The site on this target, a flavobacterial surface-adhesin protein E-like domain-containing protein, posed a mixed chemical problem. An exposed strand offered backbone hydrogen bonds among polar and acidic side chains, while nearby loops presented aromatic and aliphatic groups. The starting minibinder, 64 residues long, laid its third strand along that edge and its helix against the loops.

Every structure and outcome here was a computer prediction, and none came from an experiment. Each step mutated the working design, the best so far, and was compared with it. Mutations were kept only when they came out ahead.

Target: MKYLIILFFAFYLNANSQTSDWKLLNENEEYKLFTRDHSDKAAWYKIEYKKIKVNETIFGNKQKIKKILILHKFDCENKMIGTLAEISYDENGDTIDSNDYGKYADLENVIPDSLGEMILFKFCN

Starting binder: GVKITIEPLPPRDGKYRYSIRVEFEPGPPSKEEVIESDEPLTLAELVEYGLIIAADFWKKLQSR

Folding the sequences together gives this model.
């Protein structure tokens, strides 16, 4: 009986850990930053704000943002980063804004000592 | 061309809500934005919002 309980517990823990493949990359006073694999040249990034971030639309409406998902592409050789997609969510988990940039996801040089430089370094190494 | 899709969403916190999706064809790129209003919006108003969203997104795409 003790062995069966131990086996179920171990199996349950493993199954729960497999339901999340986000890895914590960085954290500061404003947010937690996570990453998730996508392809050999791109990765997902998740920004979870510790306090609701308020943005204003072009119509003057306020958006209360809790979480942002970003799909970045990378050129490791030339140290460049681009944005393929960007999705913002409110505190209820509902999508507020979603952008798919397609072929307009231009690569840009990473700025020294920026978040983009840190992300590129960790992705490419 | 451009395709604008407007979908009413369930109200929340006394606000009327609308999803406005803009797709440049052949796509991508595309954008979706949720608009909230204290009053119900007319079709004409929603189309105007969609056109403004499309123009703004296009300008953003051209500027990086």
């Amino acid at each position: 009986m003790k062995y069966l309980i131990i086996l179920f517990f171990a199996f349950y823990l493993n199954a729960n850990s497999q339901t999340s493949d986000w890895k914590l990359l960085n954290e500061n006073e404003e947010y937690k930053l996570f990453t998730r694999d996508h392809s050999d040249k791109a990765a997902w990034y998740k920004i979870e704000y510790k306090k609701i971030k308020v943005n204003e639309t072009i119509f003057g409406n306020k958006q209360k943002i809790k979480k942002i998902l970003i799909l970045h592409k990378f050129d490791c050789e030339n140290k460049m980063i681009g944005t393929l997609a960007e999705i913002s969510y409110d505190e209820n988990g509902d999508t507020i804004d979603s952008n798919d940039y397609g072929k307009y996801a231009d690569l840009e040089n990473v700025i020294p000592d920026s978040l983009g430089e840190m992300i590129l370094f960790k992705f490419c190494n | 061309g451009v395709k604008i899709t407007i979908e009413p969403l369930p109200p929340r916190d006394g606000k009327y809500r609308y999803s406005i999706r803009v797709e440049f064809e052949p796509g991508p790129p595309s954008k979706e934005e949720v608009i909230e209003s204290d009053e119900p919006l007319t079709l004409a108003e929603l189309v105007e919002y969609g056109l403004i969203i499309a123009a703004d997104f296009w300008k953003k795409l051209q500027s990086r």

## Step 1: Glu32Pro and Glu33Asp

In the binder's third strand, Glu32 made a backbone hydrogen bond with target Ser98, and Glu33 sat near the like charge of target Asp97. The variant came out far behind in the prediction, with no reliable placement on the target. Proline lacks an amide hydrogen and probably disrupted strand pairing, though neither mutation was tested alone.

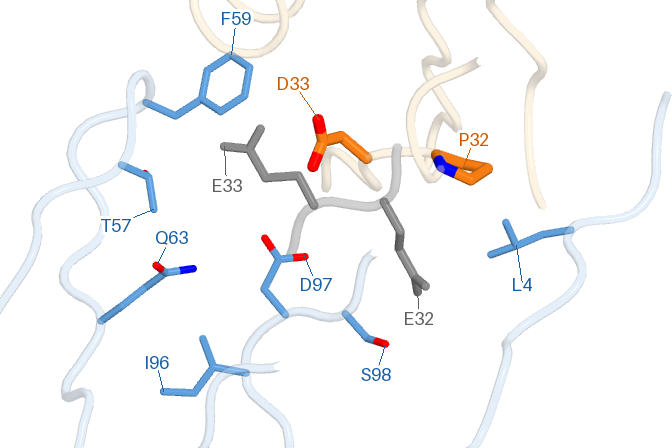
Glu32Pro and Glu33Asp near target Ile96, Asp97 and Ser98, with old side chains gray, new ones orange and target residues blue. Each close-up shows one of several predicted models, with close polar atoms joined by dashes; the text counts only contacts that most of the models share.

## Step 2: Ile35Val

Further along the binder strand, Ile35 rested against target Phe59. The prediction put the variant about level. Valine only grazed target Phe59 and Asn61, suggesting that close contact here mattered little.

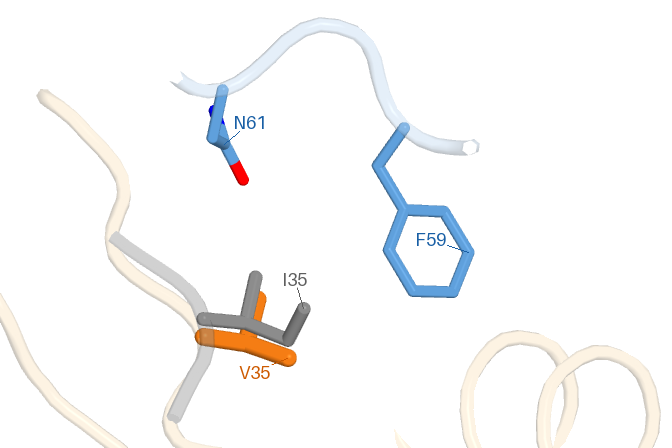
Ile35Val with target Phe59 and Asn61.

## Step 3: Glu32Met and Glu33Arg

These mutations replaced the binder glutamates that paired with target Ser98 and faced Asp97. Together they came out ahead in the prediction and entered the working design. Met32 kept the backbone bond and added contact with target Thr95, while Arg33 turned a likely repulsion into a salt bridge with Asp97. Either or both could have helped.

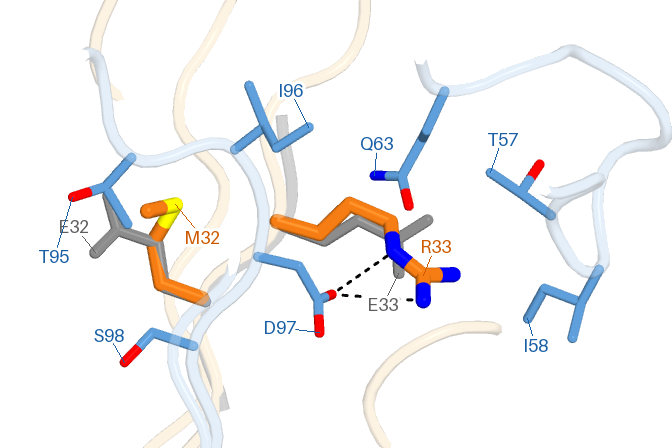
Glu32Met and Glu33Arg near target Thr95, Asp97 and Ser98.

## Step 4: Val34Ile and Phe57Leu

Binder Val34 touched target Ile96 and hydrogen-bonded to its backbone, while Phe57, in the helix, lay against target Asn99 and Tyr101. This pair fell far behind, and no trustworthy complex was predicted. Crowding at 34 or the loss of the ring at 57 might have been responsible.

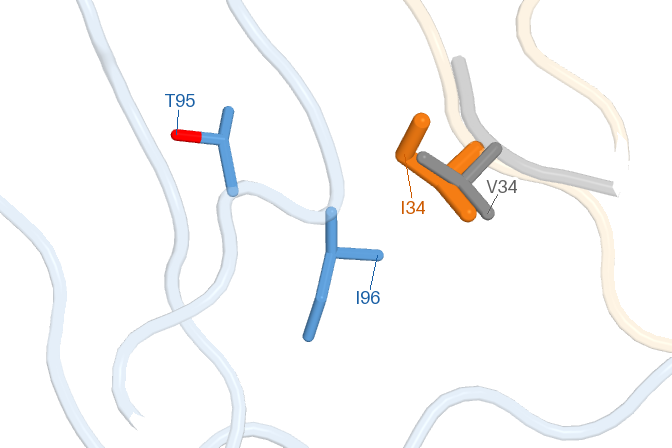
Val34Ile with target Thr95 and Ile96.

## Step 5: Ile52His and Ile53Leu

Both isoleucines of the binder helix leaned on target Phe59. The variant came out behind in the prediction. His52 touched target Ile58 and Phe59, but Leu53 only brushed Ile58. Neighboring contacts shifted too: binder Ile35 lost Phe59, Glu48 gained it, and Lys60 formed a salt bridge with target Glu86. The isoleucine pair probably made a better nonpolar seat for the ring.

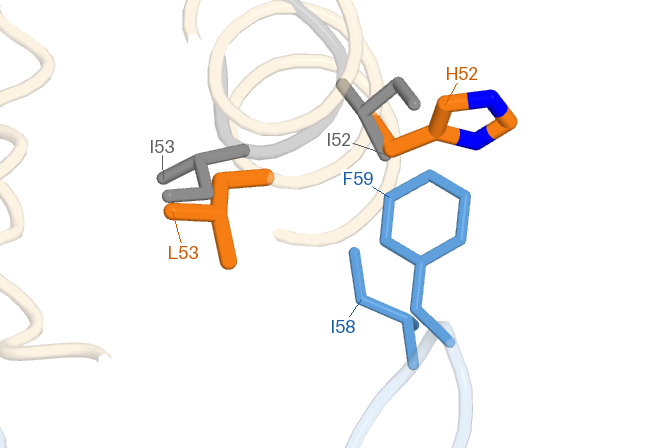
Ile52His and Ile53Leu with target Ile58 and Phe59.

## Step 6: Phe57Glu

Binder Phe57, which contacted target Asn99 and Tyr101, was now mutated alone. The prediction left the variant far behind, without a dependable binding arrangement. Glutamate probably could not replace the ring's broad nonpolar surface, and it brought negative charge to an acidic region.

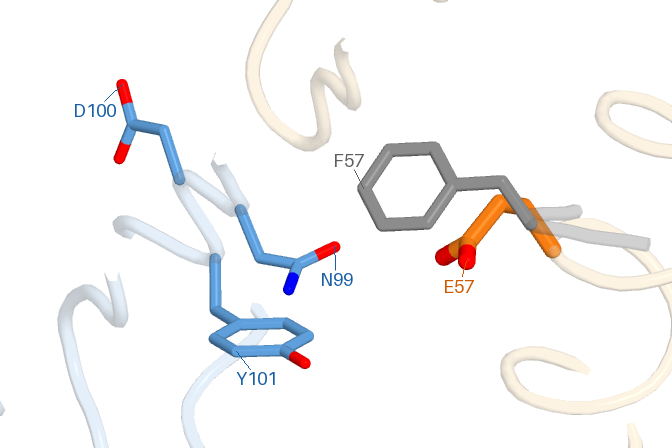
Phe57Glu near target Asn99, Asp100 and Tyr101.

## Step 7: Asp56Leu and Arg64His

Asp56 of the binder helix touched target Ile58, and the terminal Arg64 touched target Tyr101 and hydrogen-bonded to the Tyr104 backbone. The predicted standing hardly moved. Leu56 and His64 kept the Ile58 and Tyr101 contacts. The hydrogen bond disappeared, perhaps offset by a new one from binder Lys60 to Tyr101.

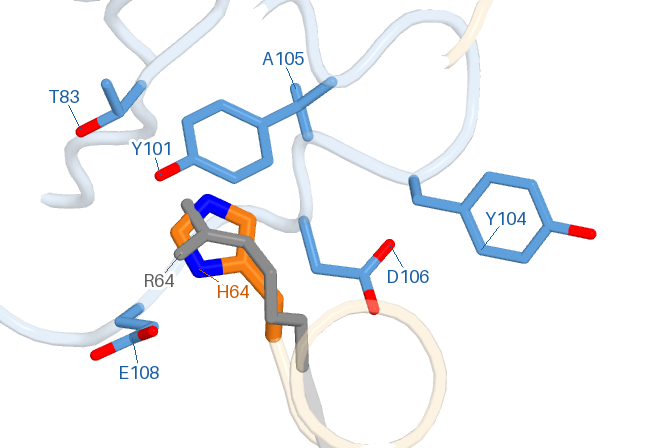
Arg64His near target Tyr101 and Tyr104.

## Step 8: Arg12Lys and Met32Gln

Arg12, in a binder loop, formed salt bridges with target Asp90 and Asp94, while Met32 touched Thr95 and paired with Ser98. In the prediction, this variant dropped behind. Lys12 kept both bridges and Gln32 kept the backbone bond, but the Thr95 contact vanished. That loss was a plausible cause, although the lysine could also have contributed.

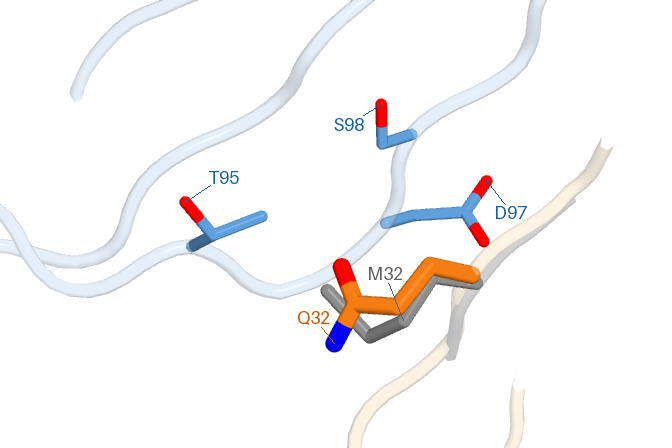
Met32Gln with target Thr95, Asp97 and Ser98.

## Step 9: Tyr49Lys

Tyr49 in the binder helix lay against target Phe59. Lysine came out ahead in the prediction and joined the working design. It also touched Phe59, so the contacts did not explain the gain. A positive charge may have suited the aromatic ring or the acidic surroundings.

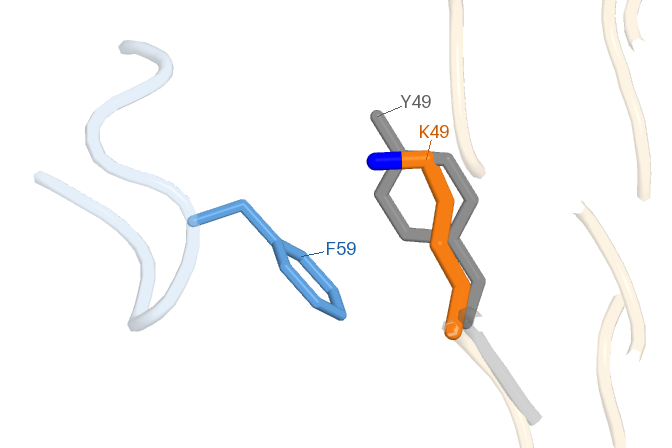
Tyr49Lys with target Phe59.

## Step 10: Lys31Tyr

From the binder strand, Lys31 made a salt bridge with target Asp97 and a hydrogen bond to Asn99. The prediction placed tyrosine behind. It hydrogen-bonded to Asp97 and spread across that residue, Ser98 and Asn99. Binder Arg33 gained contacts, while Phe57 lost target Asn99 and Leu61 lost Tyr101. The added surface apparently did not repay the missing charge pair and helix contacts.

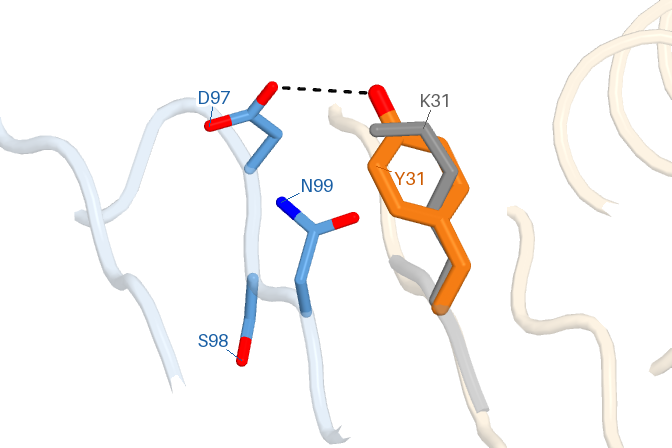
Lys31Tyr with target Asp97, Ser98 and Asn99.

## Step 11: Ile35Val

Binder Ile35, still against target Phe59, was shortened in the updated working design. Once more the prediction showed no real difference. Valine made only glancing contact with the ring, again suggesting some tolerance here.

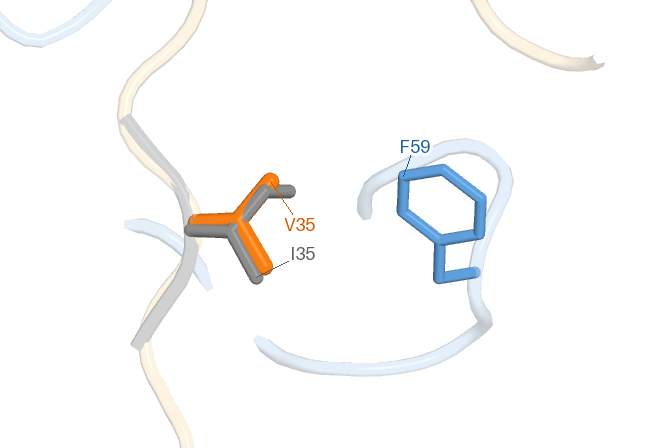
Ile35Val with target Phe59.

## Step 12: Arg17Tyr and Arg64Met

Arg17, in the binder's second strand, only skimmed target Asp94. Arg64 touched target Tyr101 and hydrogen-bonded to the backbones of Thr83 and Tyr104. The pair moved ahead in the prediction and was carried forward. Tyr17 made no lasting target contact, Met64 kept only Tyr101, and binder Phe57 lost Asn99. These contacts did not account for the gain, and neither mutation could be credited alone.

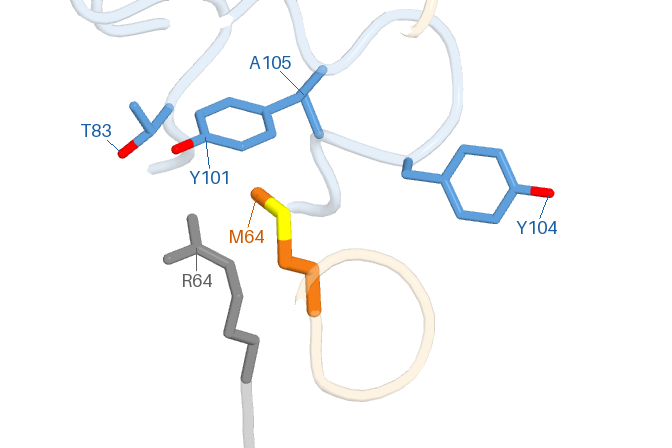
Arg64Met near target Thr83, Tyr101 and Tyr104.

## Step 13: Arg33Leu

Binder Arg33 held a salt bridge with target Asp97. Leucine came out ahead in the prediction and became part of the working design. It nestled against target Thr57 and Asp97. With binder Lys31 already pairing with Asp97, compact nonpolar contact may have been worth more than a second positive charge.

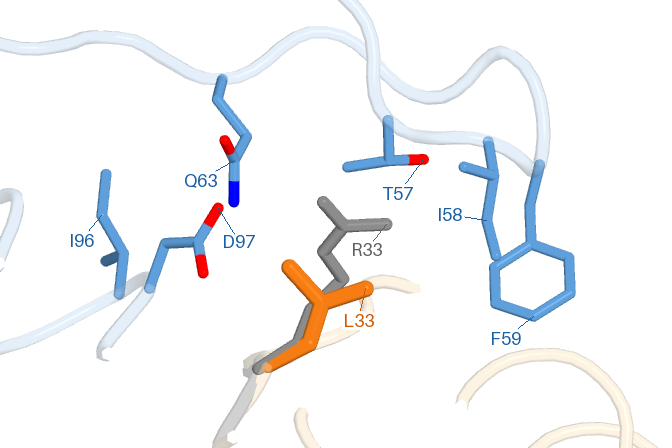
Arg33Leu near target Thr57, Phe59 and Asp97.

## Step 14: Met64Asp

At the binder's end, Met64 rested on target Tyr101. Aspartate came out behind in the prediction. It made no persistent contact, and binder Lys60 also lost Tyr101, although Leu33 gained target Phe59 and Phe57 regained Asn99. Arginine, histidine and methionine had all reached Tyr101, so aspartate was probably too short or too acidic.

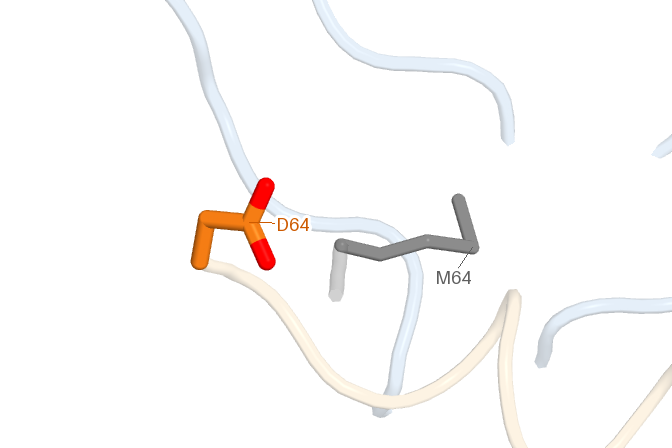
Met64Asp, with the old binder laid onto the new pose and no target residue close enough to be drawn.

## Step 15: Leu61Pro

Late in the binder helix, Leu61 touched both Tyr101 and Tyr104 of the target. The prediction put proline far behind. The binder shifted, and Pro61 kept only Tyr101. Binder Lys60 and Met64 lost that ring, and Pro28 lost target Asp100. Proline probably distorted the helix as well as covering less surface.

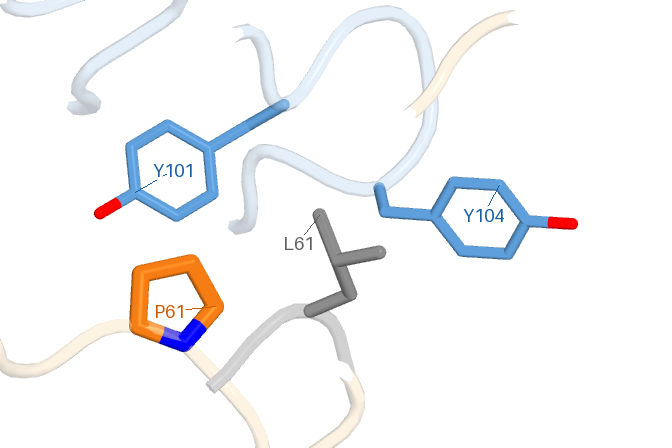
Leu61Pro with target Tyr101 and Tyr104, the old binder laid onto the new pose.

## Step 16: Leu61Arg

Binder Leu61, spanning the same two target tyrosines, was replaced with a long, charged residue. This variant also landed far behind in the prediction. Arg61 touched only Tyr104, and binder Lys60 and Pro28 lost Tyr101 and Asp100 respectively, despite some gains elsewhere. Since arginine suits helices, the likely need was a nonpolar side chain fitting both rings.

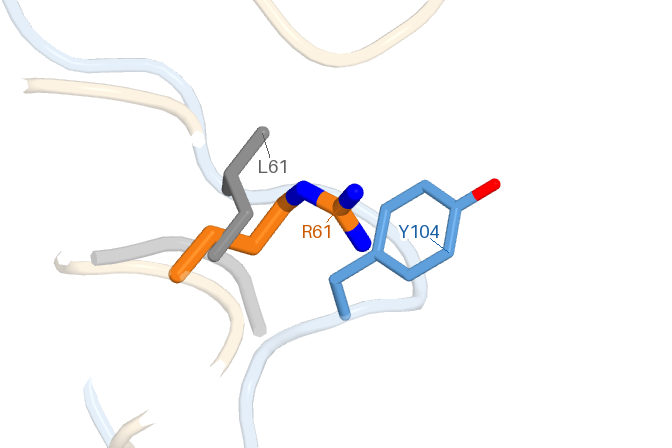
Leu61Arg with target Tyr104, the old binder laid onto the new pose.

## What the target wants

The best design came from step 13 and carried Arg17Tyr, Glu32Met, Glu33Leu, Tyr49Lys and Arg64Met. It came out far ahead of the start, with a confidently predicted interface.

Final binder: GVKITIEPLPPRDGKYYYSIRVEFEPGPPSKMLVIESDEPLTLAELVEKGLIIAADFWKKLQSM

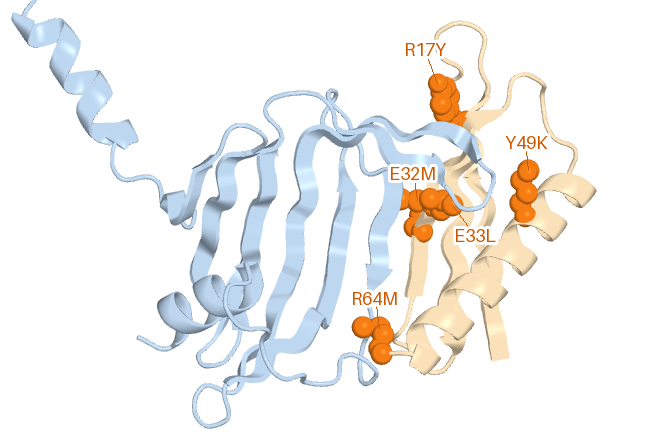
The final complex, with the target pale blue, the binder pale orange and side chains that differ from the start as orange spheres.

The predictions favored a binder strand pairing through positions 30, 32 and 34 with target Asp100, Ser98 and Ile96. Along it, they preferred lysine at 31 for Asp97 and leucine at 33 against Thr57 and Asp97. Methionine at 32, reaching Thr95, also appeared useful, though it was never tested alone.

On the binder helix, they favored Lys49 and the Ile52 and Ile53 pair around target Phe59, with either isoleucine or valine at nearby strand position 35. The target's Tyr101 was best served by binder Phe57, Leu61 and a side chain at 64 long enough to reach it, with Leu61 and Pro29 also covering Tyr104.

The predictions argued against acidic residues at binder positions 57 and 64, tyrosine at 31, arginine or proline at 61 and, less certainly, proline in the pairing strand. Overall, they favored intact strand pairing and close nonpolar cover for the target's aromatic rings over simply adding salt bridges.